A minibinder against an actinomycete polyketide cyclase family protein

The starting design is an 83-residue minibinder that presents a set of β-strands to its target, an Actinomycetes protein of the polyketide cyclase/dehydrase and lipid transport family. All structures and binding effects here are computed rather than measured, and they may be mistaken.

Target sequence: MERLDRDTVRLQVEATAESLYDLVSDVSRTPQWSPKVVSCSWLDGHTEAAVGARFLARNKERWLTWSNKPVVETTERGREFAFTRTEPGGGTIRWFYRFAPSGSGTIVEHGYEVLRPVPLALHVSLRVLLGIRDLRSDLHQNMTTSLGRLADIATTRPAQQAPTEPA

Starting binder sequence: MDARNVILAIIFPYEDFVEFYLVTRDGELESEEYPAEDVEIVSDPDDGELVVFIPDGPDPNRFVVLRVLREDGVPVYIAKPPP

Predicted starting complex, target first:
């Protein structure tokens, strides 16, 4: 039975590093690309990313929902946005987005590092409940999907061209 | 804790406290923690089952253990409410 340790995915995106950072650091938008996130909202009077800021993340997988309160670690605009999540059982996972200019766009790297593993018994039980045969592969696919959705969002013009509707 | 709202519990009986991870009927994963002296774990001598009691007023919550796993020397119970 394998425990998670680290993984990352990369994608060339034809958008600026700053625009991509501004997307991912706006945590309330996370459900737009992350398949399992239902909502995110800043806590403790914060309204934007800052080192030490916390946000409430509600997550869903199939029929199961859970919450955590990630803490922002890195806010280097156009270079890295990162936060640490404390998982059930005291497990701790660092999540990150990194950006590097590349040609006319940006290489986006999205991944995680396990700092403290979730207890194996809890990991196994949740996998069985949710029908996840290989959690590492499932997370890898989710990160790949997230990057694809981010690329679509970042290369699609904002709703400024949406139809104007009277109030 | 109201065990009537729980469909599965994952129970970590540490030396000083017992930590519960509870899957509710509404599909929430929640956690609760009790001092170890407040939790009674009873085994049947014929055992494929353990019963865990959490005294909580006049109607203590109980769970029937489905599986036991070992985590860093601690037995971890995967359990459900009785039928």
């Amino acid at each position: 039975m394998e425990r998670l340790d680290r993984d990352t995915v990369r994608l060339q995106v034809e958008a600026t590093a700053e625009s991509l950072y501004d997307l991912v650091s706006d945590v309330s938008r996370t459900p737009q690309w992350s398949p399992k996130v239902v909502s995110c909202s800043w806590l403790d009077g914060h309204t934007e990313a800052a080192v030490g800021a916390r946000f409430l993340a509600r997550n869903k997988e199939r029929w199961l929902t859970w919450s955590n309160k990630p803490v922002v670690e890195t806010t280097e605009r156009g270079r890295e946005f990162a936060f640490t999540r404390t998982e059930p059982g005291g497990g701790t996972i660092r999540w990150f987005y990194r950006f590097a200019p590349s040609g006319s766009g940006t290489i986006v790297e999205h991944g995680y590092e396990v700092l403290r593993p979730v207890p194996l018994a809890l990991h196994v039980s949740l996998r069985v409940l949710l029908g996840i045969r290989d959690l590492r592969s499932d997370l890898h696919q989710n990160m790949t999907t997230s990057l694809g959705r981010l690329a679509d969002i970042a290369t699609t013009r904002p709703a400024q061209q949406a139809p104007t509707e009277p109030a | 804790m109201d065990a009537r709202n729980v469909i599965l519990a994952i129970i970590f009986p540490y030396e000083d406290f017992v930590e519960f991870y509870l899957v509710t009927r509404d599909g929430e994963l929640e956690s609760e923690e009790y001092p170890a002296e407040d939790v009674e774990i009873v085994s049947d001598p014929d055992d494929g089952e353990l019963v865990v009691f959490i005294p909580d007023g006049p109607d203590p919550n109980r769970f029937v253990v489905l599986r036991v796993l070992r985590e860093d020397g601690v037995p971890v119970y995967i359990a459900k409410p009785p039928p």

The binder's third strand runs alongside the target strand L64 to S67, and binder residues G27 and L29 form backbone hydrogen bonds with target T65. Between them, binder E28 hydrogen-bonds to T65 and makes a salt bridge with target R58. Binder I7 and V23 lie against target W63, while binder Y21 reaches the target loop at P88 and G89. The target helix L120 to L129 and the preceding P119 are met by binder L8, I10, F12, Y21, L29, L69, E71 and V76.

Each mutant is made from the running best, initially the starting design, and is compared with it. Substitutions always refer to the binder.

1. L8G removes a side chain from the first strand, where leucine rests against L129 of the target helix. For binding to the target, the substitution is predicted to be detrimental, and it is not kept. The mutant cannot be placed on the target with any certainty. Glycine offers no hydrophobic side chain and makes a strand more flexible, so the loss may reflect both a missing contact and a less stable sheet.

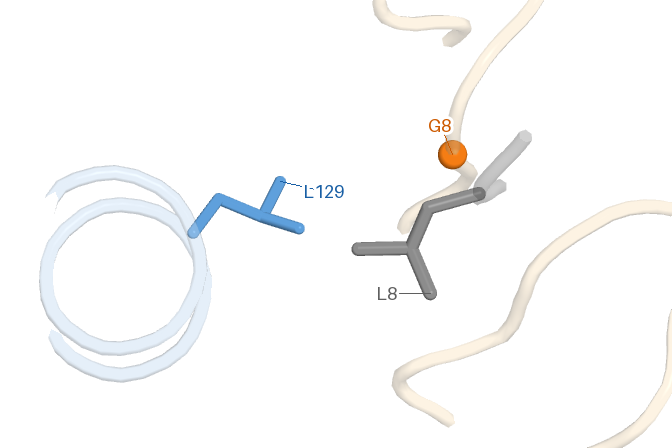
L8G beside target L129, with the old side chain in gray, the new one in orange and target residues in blue. These views use one predicted model apiece and draw its polar contacts as dashes; the text counts only contacts that most of the models share.

2. G27D adds an acidic side chain in the third strand, where the glycine backbone hydrogen-bonds with target T65. Predicted affinity after the substitution is reduced, and glycine stays. No dependable binding geometry emerges. Glycine fits tight spaces and takes backbone angles that other residues resist, so aspartate may crowd or distort the point where the two strands meet.

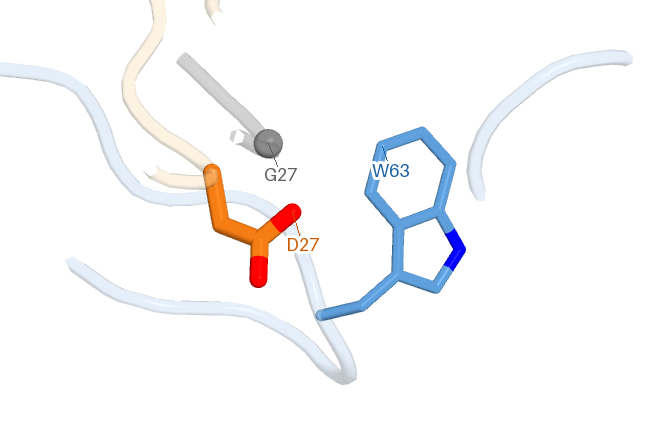
G27D, shown with target W63.

3. E71R reverses a charge in the sixth strand. The glutamate lies against target P119 and L120 and hydrogen-bonds to the backbone of target L120 and A121. The mutant's computed affinity appears lower than that of the running best, which stands. Its position on the target is unresolved. The first turn of a helix exposes backbone NH groups and carries a partial positive charge. A carboxylate suits such a site, whereas the arginine side chain probably cannot take over that role.

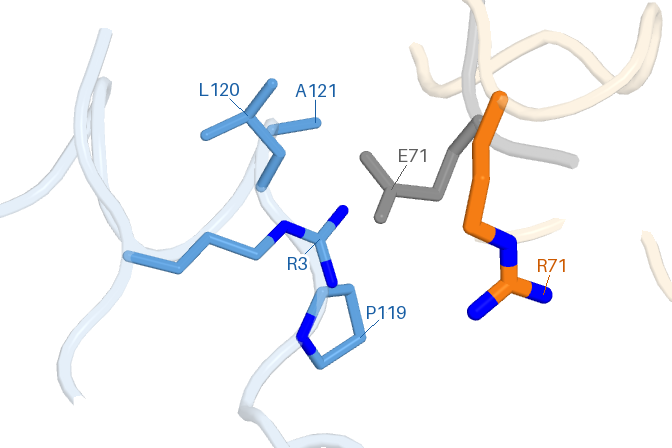
E71R laid onto the earlier design's pose, with target R3, P119, L120 and A121.

4. L29S puts a small polar residue in the third strand. The leucine contacts target L64, W66, P88 and L126, and its backbone pairs with target T65. In the prediction, the mutant is about as good a binder as the running best, which keeps its leucine. Serine gives up the hydrophobic contacts but preserves the backbone pairing and adds a hydrogen bond to the T65 backbone. Binder F12 and Y14 also gain contacts with the target's P88–G89 loop, while binder I10, Y21 and E71 lose some of theirs. These exchanges may roughly cancel, with the strand pairing holding the complex in register.

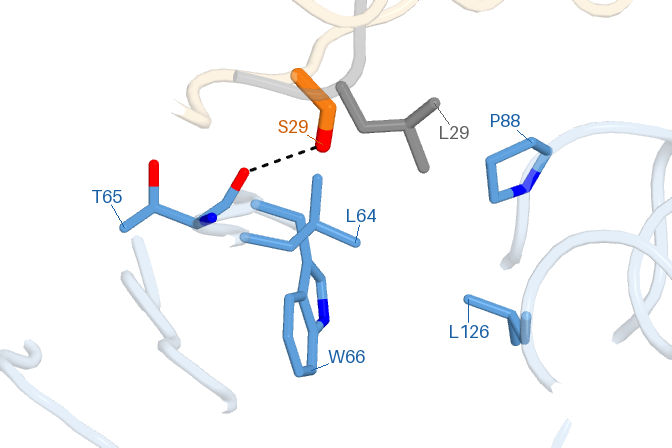
L29S among target L64, T65, W66, P88 and L126.

5. I78Y enlarges a residue of the seventh strand that only grazes target S125. With tyrosine in the binder, modelled affinity falls, and the substitution is dropped. The model finds no reliable placement for the mutant. The slight original contact does little to explain this, although a large ring might crowd the target helix or disturb the binder's own sheet.

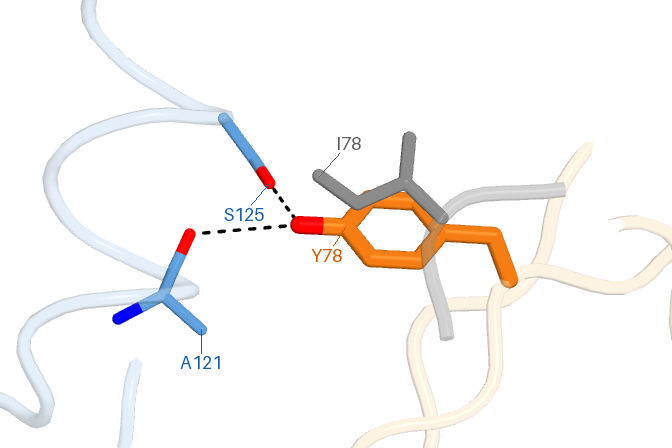
I78Y near target A121 and S125.

6. E71N replaces the glutamate that hydrogen-bonds to the backbone of target L120 and A121 with a shorter, neutral amide. Predicted binding is lower, so glutamate remains. The mutant has no well-defined arrangement on the target. Asparagine can accept hydrogen bonds, but it lacks the reach and the charge of glutamate. Taken with E71R, this suggests that the site calls for a long acidic side chain and that polarity alone is insufficient.

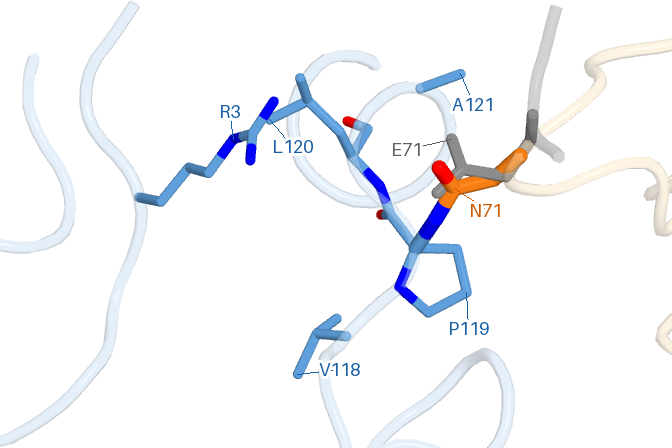
E71N with target R3, V118, P119, L120 and A121.

7. Y21F removes a hydroxyl group in the second strand. The tyrosine sits against target P88, G89 and L122 and hydrogen-bonds to the G89 backbone. The substitution is predicted to be strongly beneficial for binding, and the mutant becomes the running best. The binder shifts on the target, and phenylalanine keeps the old neighbors while also reaching target A121 and S125. Binder I10 trades target L122 for V128 and L129, and binder F12 gains target A121. Binder I7 leaves target W63, and binder L8 draws back from target L129. The hydroxyl may have held the ring in a less favorable position, so that giving up its hydrogen bond lets the sheet settle better against the helix.

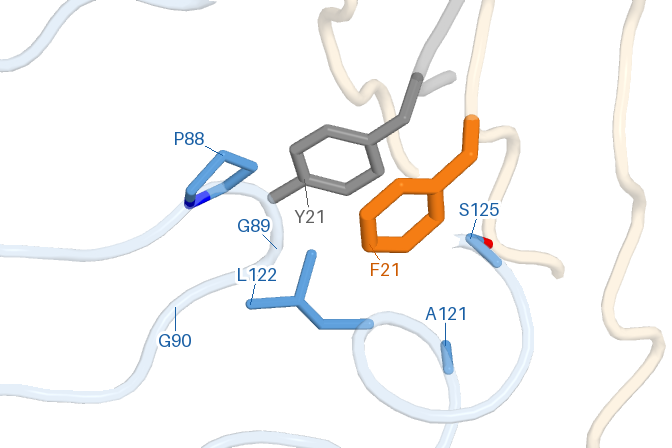
Y21F among target P88, G89, G90, A121, L122 and S125.

8. P82L changes a loop residue near the binder's C-terminus that has no persistent contact with the target. Computed affinity is improved, and the running best now carries Y21F and P82L. Leucine makes no lasting contact either, so the interface does not account for the gain. An indirect effect on the binder's own conformation is possible.

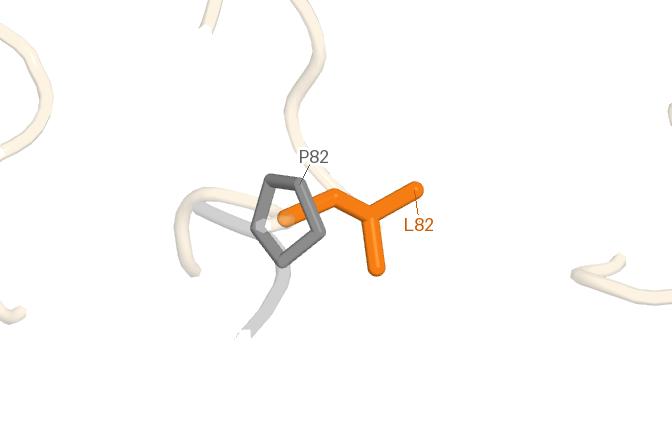
P82L, with no target residue close enough to be drawn.

9. L8R puts a long, charged side chain where leucine, in the shifted pose, just brushes target L129. The mutant's predicted affinity is far lower than that of the running best, and it is set aside. Arginine finds no stable partner on the target, and binder E28 loses its contact with target W66. As with L8G, the cost may lie partly within the binder, where leucine could help to hold the first strand in place.

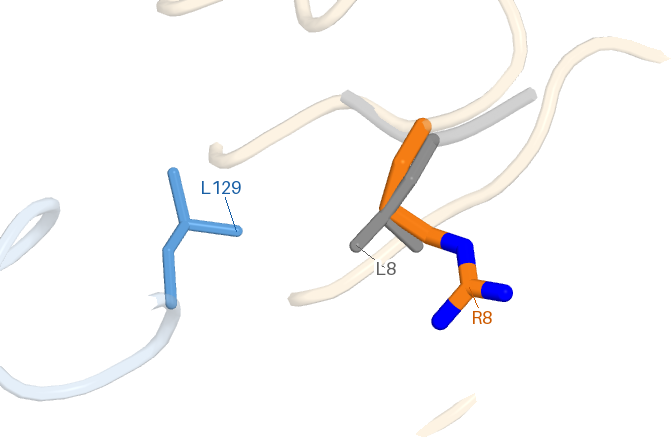
L8R near target L129.

10. E33F replaces a third-strand glutamate that lightly touches target G89 with an aromatic residue. Versus the running best, the mutant is expected to be much the weaker binder, and it is not adopted. The ring makes no sustained target contact. Along the same strand, binder E28 loses target W66, and binder S31 loses its hydrogen bond to the backbone of target G89. A bulky hydrophobic group here may unsettle the strand while gaining nothing in return.

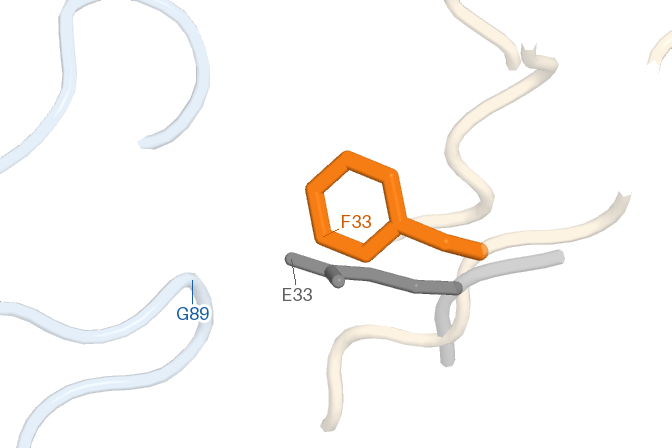
E33F near target G89.

11. E28P and L69Y are made together. At this stage E28 hydrogen-bonds to target T65 and the backbone of target S67 and leans on target W66, while L69, in the sixth strand, skims target V128. With both in the binder, predicted affinity falls sharply, and neither is kept. No trustworthy complex is obtained. Proline is a plausible cause, since it removes the glutamate's hydrogen bonds and constrains the backbone in the middle of the paired segment. The share due to tyrosine cannot be separated.

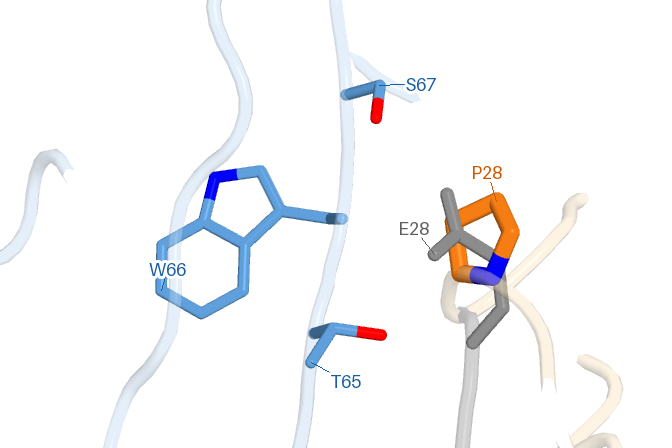
E28P laid onto the earlier design's pose, with target T65, W66 and S67.

12. Y14V shortens a loop residue that makes only glancing contact with target A121. Modelled binding is lower, and tyrosine is retained. Valine has no regular contact with the target. So small a change at the interface explains little, and the ring may instead support the binder's loop or the neighboring interface residues.

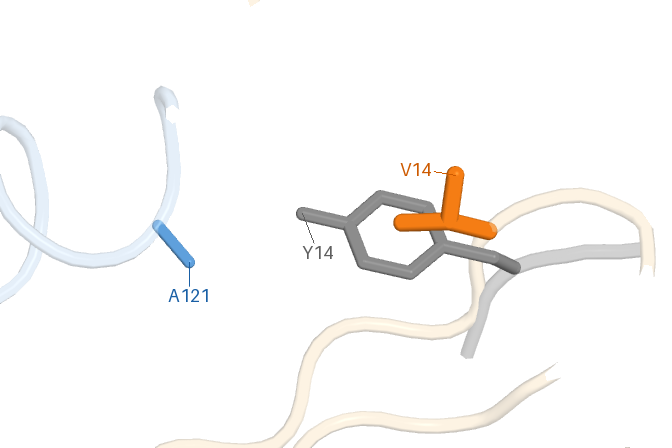
Y14V near target A121.

13. E33A trims the glutamate at the edge of target G89 to a methyl group. For binding, the substitution is predicted to be roughly neutral, and the running best is unchanged. Alanine makes no lasting target contact. The carboxylate thus seems dispensable, which suggests that the penalty for E33F comes from adding the ring rather than from losing the charge.

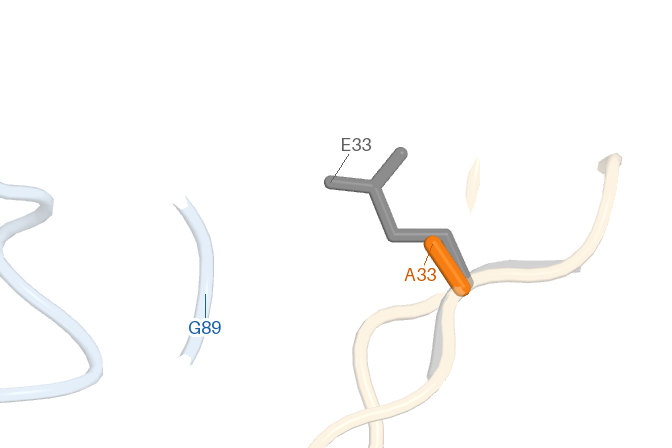
E33A near target G89.

14. Y14L and E71Y are combined. Y14 only grazes target A121, while E71, in the shifted pose, lies against target V124 and forms a salt bridge with target R127. Predicted affinity after the pair is greatly reduced, and both are discarded. Leucine has no consistent target contact. The new tyrosine touches target M1 and V124 but cannot make the salt bridge. That loss is a likely contributor, in keeping with the earlier replacements of E71, but Y14V shows that altering position 14 can also carry a cost.

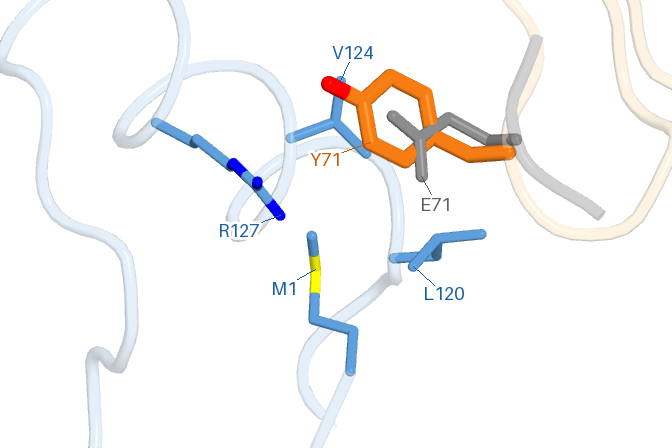
E71Y with target M1, L120, V124 and R127.

15. D26T alters the loop just before the third strand, where aspartate is in marginal contact with target T65. The mutant's computed affinity seems about the same as that of the running best, which stays in place. Threonine touches T65 just as lightly. The position appears to accept either small polar residue, with no need for a negative charge.

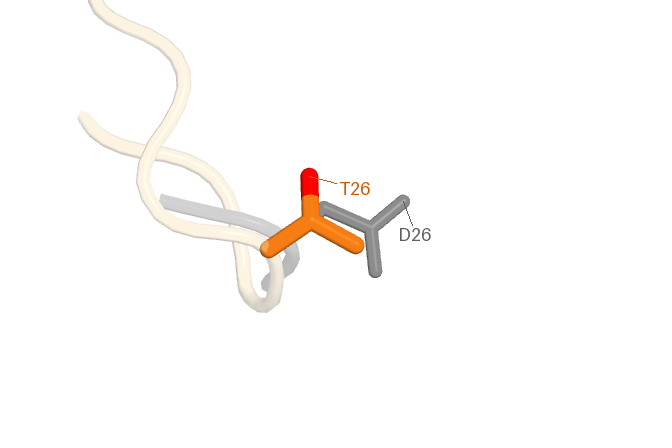
D26T, with no target residue close enough to be drawn.

16. L29I moves the branch point of a side chain that now contacts target L64 and whose backbone pairs with target T65. The mutant is predicted to be by far the weaker binder, and leucine is kept. Isoleucine touches target L64, P88 and L129, but the backbone pairing at this position disappears. Binder G27 and E28 each lose a hydrogen bond to target T65, and binder V23 loses target L64. Branching next to the backbone may push the strands apart. Serine, tolerated in the starting design, preserved the pairing, so backbone alignment seems to matter more here than added hydrophobic contact.

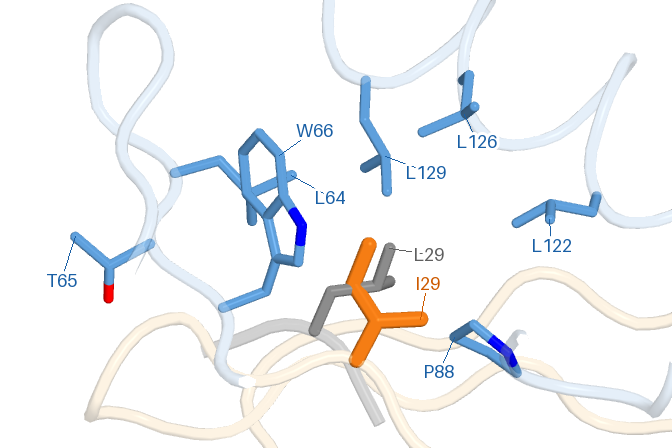
L29I among target L64, T65, W66, P88, L122, L126 and L129.

17. L8F and F21Q are introduced together. L8 just reaches target L129, whereas F21 is seated among target P88, G89, A121, L122 and S125. With these substitutions, expected affinity falls steeply, and the running best stands. The new phenylalanine at position 8 contacts target W63 and L129, but glutamine only brushes target A121 and S125. Binder V23 loses target L64, and binder S31 loses its hydrogen bond to target G89. Vacating the space between the target's loop and helix is a likely cause, although position 8 has also proved sensitive and neither change is tested alone.

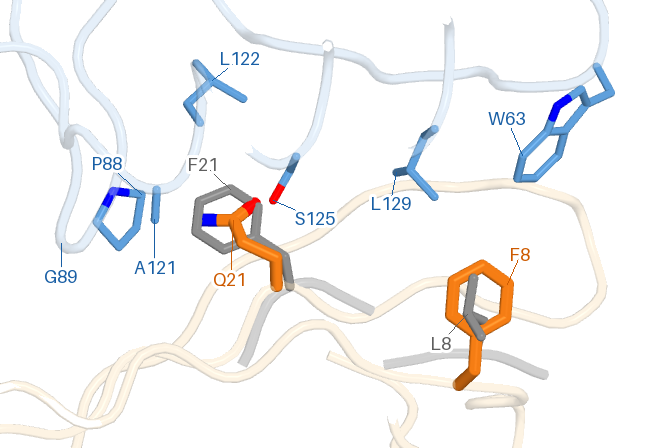
F21Q and L8F with target W63, P88, G89, A121, L122, S125 and L129.

18. P55N and L69F are paired. P55 lies in a loop without any steady contact with the target, and L69 skims target V128. Predicted binding is higher, and both substitutions enter the running best. Asparagine likewise makes no persistent contact, while phenylalanine lies against target V124 and V128, and binder E71 gains a contact with target L120. A broad nonpolar ring suits these valines on successive helical turns and may explain the gain, but a contribution from P55N cannot be excluded. Tyrosine at position 69 was tried only with E28P, so the two rings cannot be compared directly.

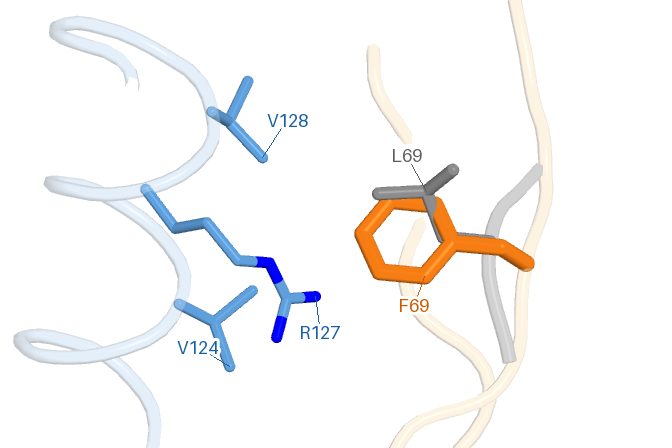
L69F beside target V124, R127 and V128.

The best design overall is this last mutant, which carries Y21F, P55N, L69F and P82L. It is predicted to bind far better than the starting design, and its interface is modelled with confidence.

Final binder sequence: MDARNVILAIIFPYEDFVEFFLVTRDGELESEEYPAEDVEIVSDPDDGELVVFINDGPDPNRFVVLRVFREDGVPVYIAKPLP

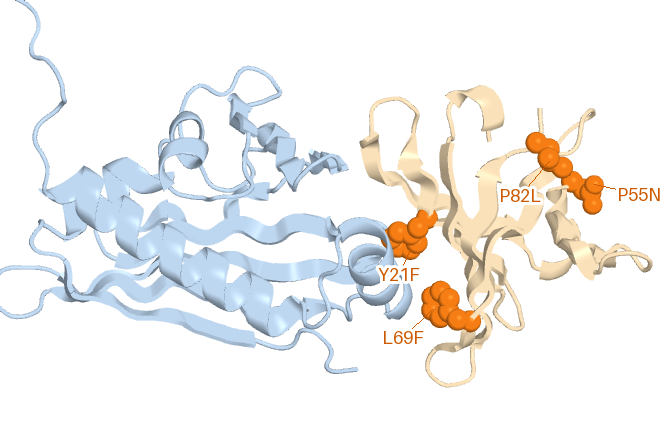
The whole final complex, with the target in pale blue, the binder in pale orange and the side chains that differ from the start as orange spheres.

The predictions favor a binder that pairs with the target's strand and covers its helix with nonpolar side chains. The pairing centers on target T65 and is carried by binder G27, E28 and L29, with V23 against target W63, L64 and L129 and S31 bonded to the backbone of target G89. This segment appears to need glycine at 27 and a residue at 29 that leaves the backbones aligned, such as leucine or, in the starting pose, serine. Isoleucine at 29 is disfavored, and proline at 28 is suspect.

Between the target's loop and helix, the predictions favor phenylalanine over tyrosine at binder position 21. Binder I10, F12, F69 and I78 extend the hydrophobic surface over target A121, V124, S125, V128 and L129. Position 71 seems to need glutamate, which meets the helix backbone in the starting pose and target R127 in the final one. Positions 26 and 33 tolerate the small replacements tried, but the predictions count against a ring at 33, replacing L8 or Y14, and, in the starting pose, tyrosine at 78, even though these residues make little direct contact with the target.